Scientist: This site on CutA, a divalent-cation tolerance protein from Sphingomonadales, mixes acidic side chains with exposed aromatic rings. How can an antibody cover the rings while giving the carboxylates partners to replace water?

The target sequence is: MKAEGPALIWCPFGEEESAAETARALLAEGLVACANIMPEMRSLYIWNGESGEARECGVLFKTDAALLDKAVARLSALPPYDEPAIIGWKADASAPGTAAWLGDLAENHG

The starting Fv is: VH: QVQLVQSGAEVKKPGASVKVSCKAFGYTFTMYYMHWVRQAPGQGLEWVGWINPKKGTTNYAQKFQGRVTMTRDTSISTAYMELSRLRSDDTAVYYCARRHPFPRALNIWGQGTMVTVSS VL: DIQMTQSPSSVSASVGDRVTIACRASESISYSLNWYQQRPGKAPQLLIYAADFLKSGVPSRFSGSGSGTDFTLTINSLQPEDFATYYCQQEVSGIVTFGGGTKLEIK

Colleague: We can compare variants with the reference, meaning the best design so far. All structures and binding outcomes here are computed, not measured. HC and LC mark the antibody's heavy and light chains, and residues without a chain label are the target's. Numbering is sequential along each chain.

Scientist: The first step pairs HC R104->G with LC F53->L. The arginine lies against G14 and forms salt bridges with E56 and D82, while the phenylalanine rests on E53 and R55. Do these edits impair binding?

Colleague: Yes, predicted binding is impaired, so the start remains the reference. The variant has no reliable pose. Losing the positive charge could matter, but so could losing the ring.

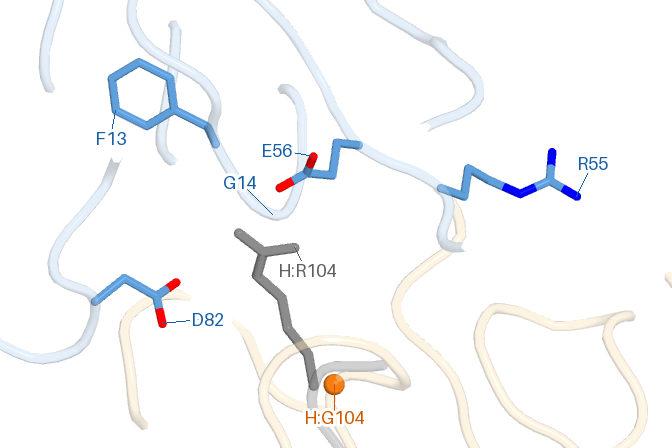
HC R104->G is laid onto the earlier pose near G14, E56 and D82, with the old side chain gray, the new residue orange and the target blue. Dashes in these pictures mark polar contacts in a single prediction; the text goes by what most predictions agree on, which may be fewer bonds.

Scientist: Will LC F53->Y alone, changing that same ring beside E53 and R55, let the antibody engage more strongly?

Colleague: Yes, more strongly in the prediction, and this becomes the reference. The tyrosine lies against A54 and R55. It may suit this polar surface by keeping the ring while adding a hydroxyl.

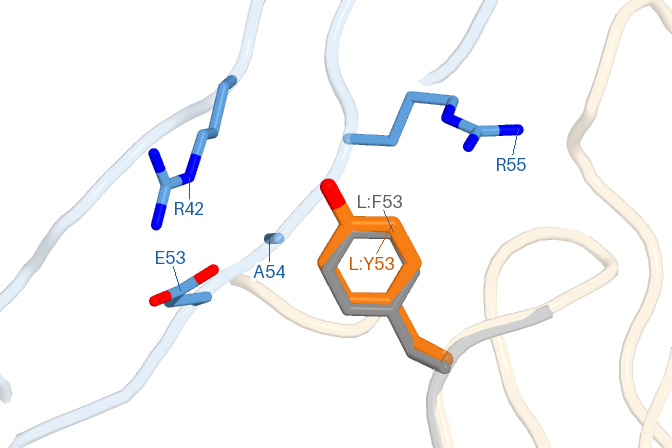
LC F53->Y is shown with E53, A54 and R55.

Scientist: HC R104->M replaces the arginine by E56 and D82, and LC E27->R changes a residue with no consistent target contact. Does this variant bind less well than the reference?

Colleague: Yes, it is predicted to bind far less well, and cannot be placed with confidence. Both variants lacking HC R104 suffer, which suggests its charge matters, though neither isolates it.

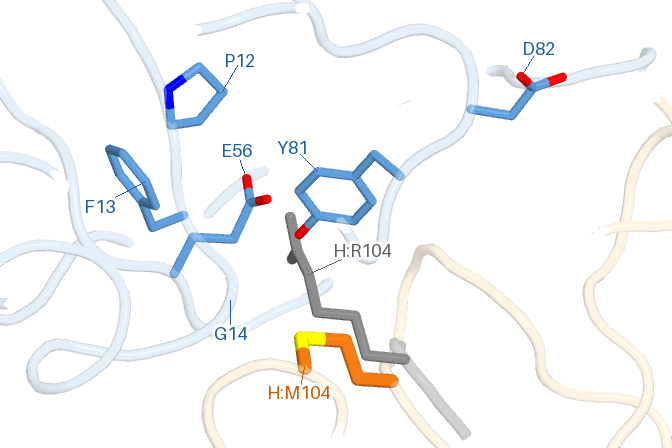
HC R104->M is shown with G14, E56 and D82.

Scientist: HC F102 sits against Y45, W47 and E56. Does HC F102->Y impair binding?

Colleague: No, it improves predicted binding and is carried forward. The ring keeps the same neighbors, so local contacts don't explain the gain. Elsewhere, LC S30 and LC S32 gain hydrogen bonds to E17 and E15 respectively, while LC S93 loses its bond to S18.

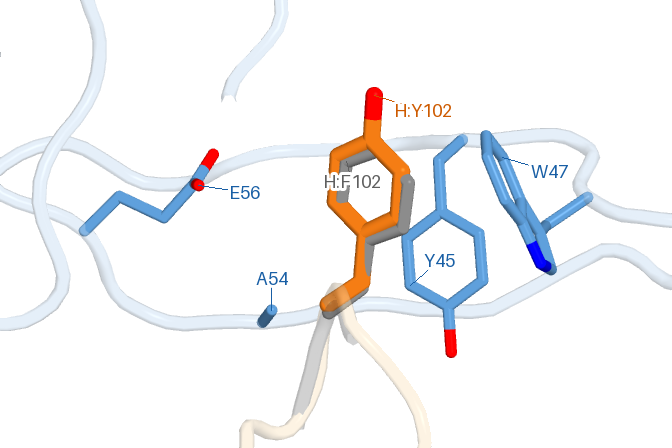
HC F102->Y is shown with Y45, W47 and E56.

Scientist: LC Y31 hydrogen-bonds to the backbone of P39, E56 and C57 and touches E40 and R55. LC Y53 covers E53, A54 and R55. Will LC Y31->R with LC Y53->L strengthen engagement?

Colleague: No, modeled binding weakens, and the reference stands. The arginine forms a salt bridge with E40, but loses the backbone bonds and sits near the like charge of R55. The leucine reaches only A54. Either edit could be responsible.

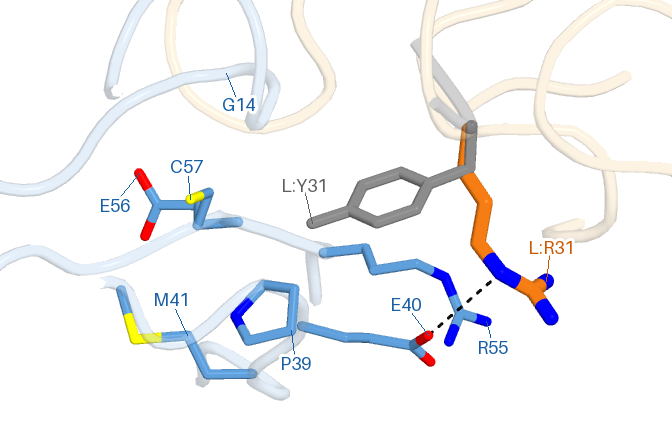
LC Y31->R is shown with P39, E40, R55, E56 and C57.

Scientist: LC S28 hydrogen-bonds to E17. LC S93 bonds to E21 and, through its backbone, to S18. Does the variant with LC S28->R and LC S93->Y bind less well than the reference?

Colleague: No, it is predicted to bind better, and both edits are kept. The arginine forms a salt bridge with E17. The tyrosine retains the backbone bond and lies across E17, S18 and E21, while LC Y31 gains contacts with G14, E15 and E56. Charge pairing and fuller coverage of this helix may both contribute.

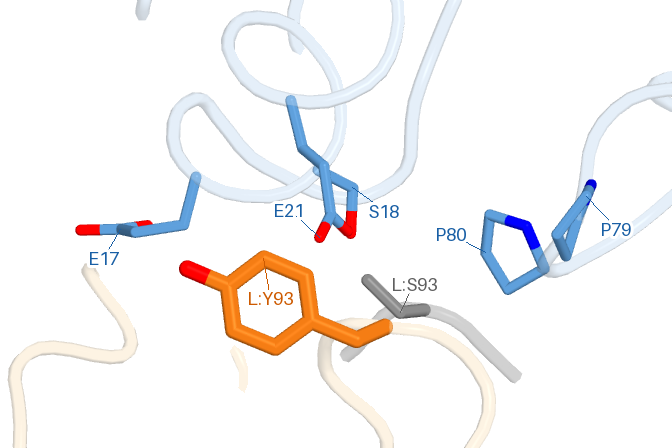
LC S93->Y is shown with E17, S18 and E21.

Scientist: HC Y102->F removes the hydroxyl from the ring against Y45, W47 and E56. Does that impair binding?

Colleague: No, predicted binding is left about intact, and the reference keeps tyrosine. The ring's partners are unchanged, though salt bridges around D82 and E83 rearrange. Despite the earlier gain, the hydroxyl appears dispensable in this background.

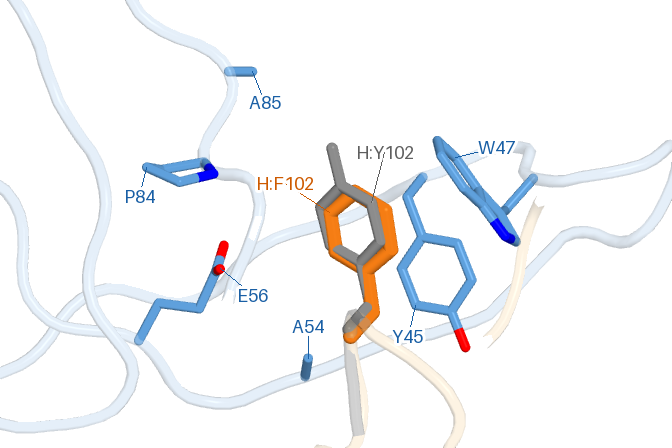
HC Y102->F is shown with Y45, W47 and E56.

Scientist: LC S32 touches E15 and hydrogen-bonds to it. Will LC S32->N let the antibody engage more strongly?

Colleague: No, far less strongly by prediction, so serine stays. Asparagine still touches E15 but loses the hydrogen bond, and the bond from LC S30 to E17 also goes. The larger side chain may fit poorly against this acidic stretch.

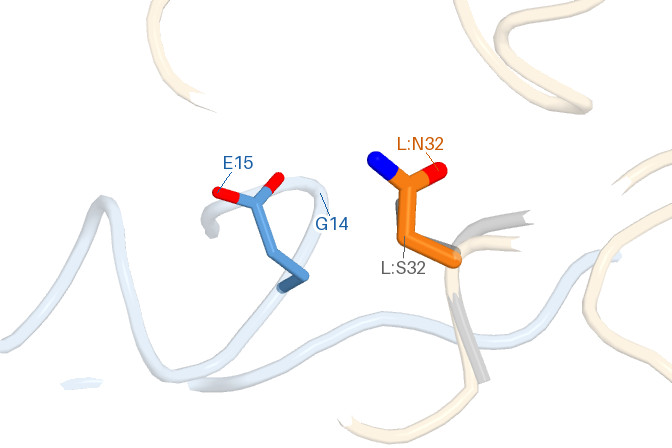
LC S32->N is shown with G14 and E15.

Scientist: LC R28->N replaces the arginine paired with E17. Does this variant bind less well than the reference?

Colleague: Yes, less well in the model, so arginine is retained. Asparagine only grazes E17, and LC Y31 loses its added contacts. This single edit suggests that the salt bridge helps, perhaps also by seating the loop.

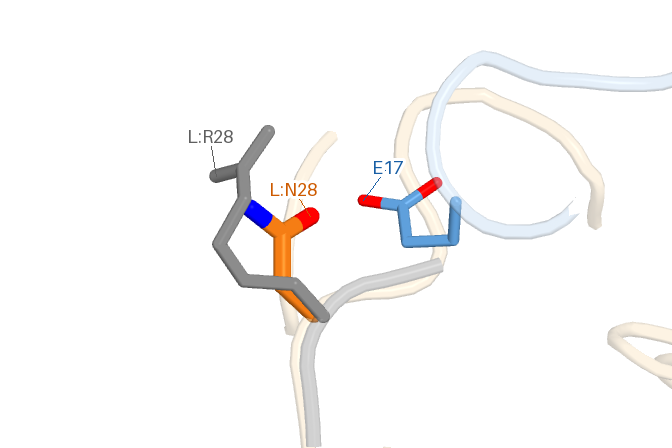
LC R28->N is shown with E17.

Scientist: HC P101 rests on W47. Does HC P101->I impair binding?

Colleague: Yes, predicted binding is severely impaired, and the edit is dropped. There is no dependable pose to inspect, but proline's rigid ring may shape the loop that meets W47.

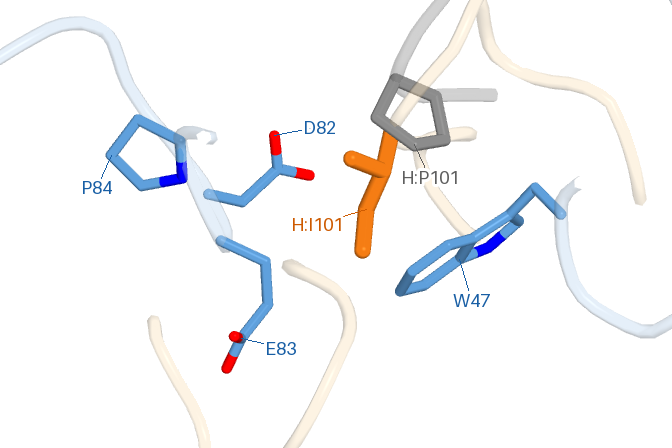
HC P101->I is shown with W47, D82, E83 and P84.

Scientist: The next step combines HC M31->F and LC Y93->S. The methionine touches W47 and N48, with a hydrogen bond from its backbone to W47. The tyrosine covers E17, S18 and E21. Will engagement be stronger?

Colleague: No, it is expected to be weaker, and neither edit is kept. Phenylalanine retains the packing without the backbone bond. Serine hydrogen-bonds to S18 and E21 but gives up the ring's coverage. Either loss might account for the result.

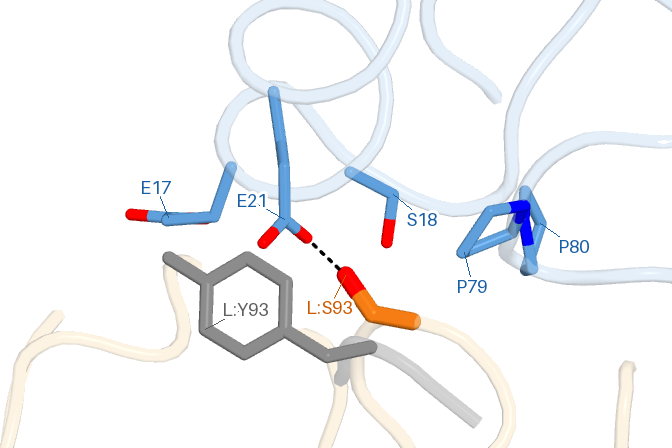
LC Y93->S is shown with E17, S18 and E21.

Scientist: HC Y27 only brushes N48, and LC G94 has slight contact with P80 and Y81. Does the variant with HC Y27->Q and LC G94->M bind less well?

Colleague: Yes, computed binding is far worse, with no trustworthy pose, so the reference holds. Such light contacts don't explain it. The tyrosine might support its loop, or the glycine's position might lack room for a side chain.

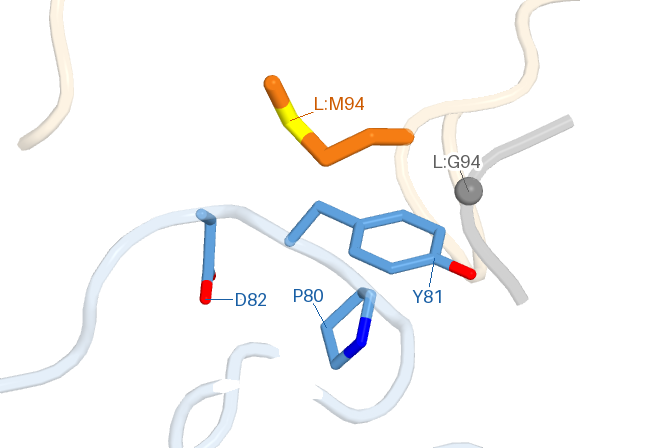
LC G94->M is shown with P80, Y81 and D82.

Scientist: HC Y32 lies against W47 and N48. Does HC Y32->L impair binding?

Colleague: Yes, the predicted loss is large, and tyrosine stays. The variant's placement is uncertain, but a branched leucine probably cannot reproduce a flat ring's fit against tryptophan.

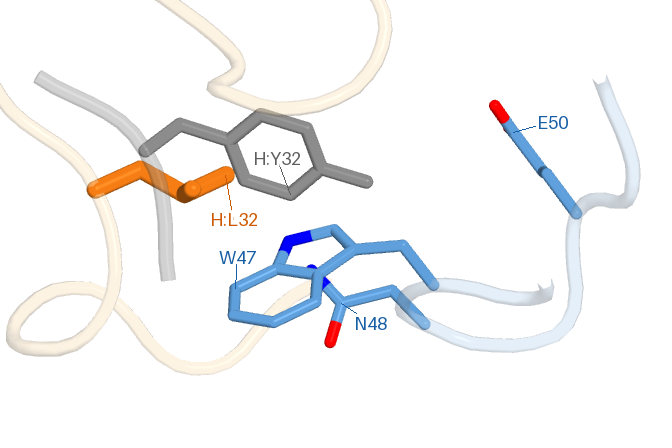
HC Y32->L is shown with W47, N48 and E50.

Scientist: LC I29 just reaches E15 and E17, and LC S30 hydrogen-bonds to E17. Will LC I29->K with LC S30->N let the antibody engage more strongly?

Colleague: No, much less strongly in the prediction, and both are set aside. No reliable pose emerges. Lysine may disrupt the loop's internal packing, or asparagine may spoil the bond to E17.

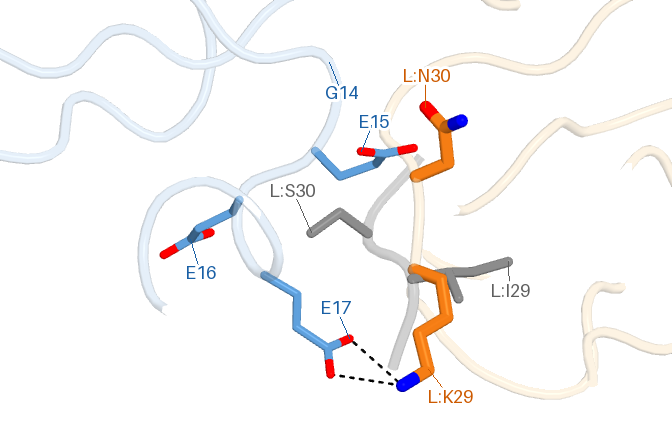
LC I29->K and LC S30->N are shown with E15, E16 and E17.

Scientist: HC Y102->E replaces the ring against Y45, W47 and E56, and LC S30->M replaces the serine bonded to E17. Does this variant bind less well than the reference?

Colleague: Yes, it is predicted to bind far less well, and its contacts cannot be assigned confidently. Glutamate would remove the ring and bring negative charge near E56, while methionine lacks serine's hydroxyl. Their effects cannot be separated here.

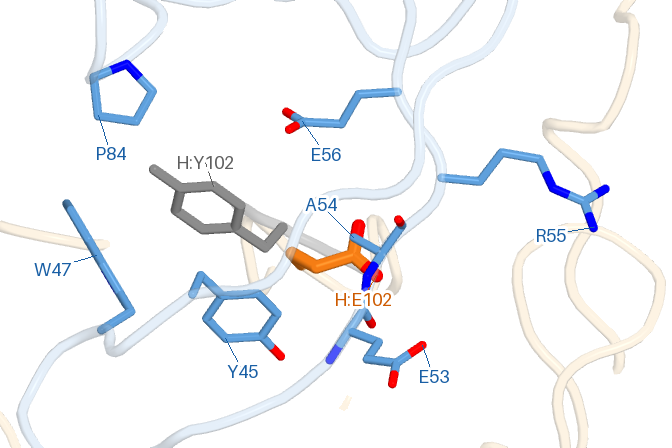
HC Y102->E is laid onto the earlier pose near Y45, W47 and E56.

Scientist: Which design ranks best overall?

Colleague: The one carrying HC F102->Y, LC S28->R, LC F53->Y and LC S93->Y. Its predicted binding is far better than the start's, with moderate confidence in the interface.

Its sequence is: VH: QVQLVQSGAEVKKPGASVKVSCKAFGYTFTMYYMHWVRQAPGQGLEWVGWINPKKGTTNYAQKFQGRVTMTRDTSISTAYMELSRLRSDDTAVYYCARRHPYPRALNIWGQGTMVTVSS VL: DIQMTQSPSSVSASVGDRVTIACRASERISYSLNWYQQRPGKAPQLLIYAADYLKSGVPSRFSGSGSGTDFTLTINSLQPEDFATYYCQQEVYGIVTFGGGTKLEIK

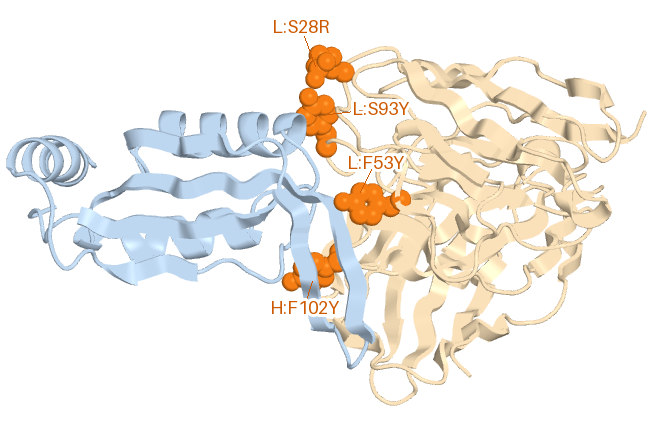
The final complex shows the target in pale blue and the antibody in pale orange, with side chains that differ from the start as orange spheres.

Scientist: What does this target want from a binder?

Colleague: Around Y45 and W47, the predictions favor rings: tyrosine at HC 32, proline at HC 101, and tyrosine or phenylalanine at HC 102. Along the acidic stretch from E15 to E21, they favor arginine at LC 28 and a small hydrogen-bonding serine at LC 32. Beside R55, they favor tyrosine at LC 53.

Paired edits give less direct support to HC R104 near E56, LC Y31 against the target's backbone, LC S30 at E17 and LC Y93 on the helix. HC Y33 and HC W50 cover Y81, though no step varies them.

The predictions discourage trading rings for aliphatic side chains, enlarging LC S32, or removing arginines that meet carboxylates. They also give no support to adding positive charge just because the site is acidic. They favor it where it reaches a carboxylate, stays clear of R55 and preserves the surrounding contacts.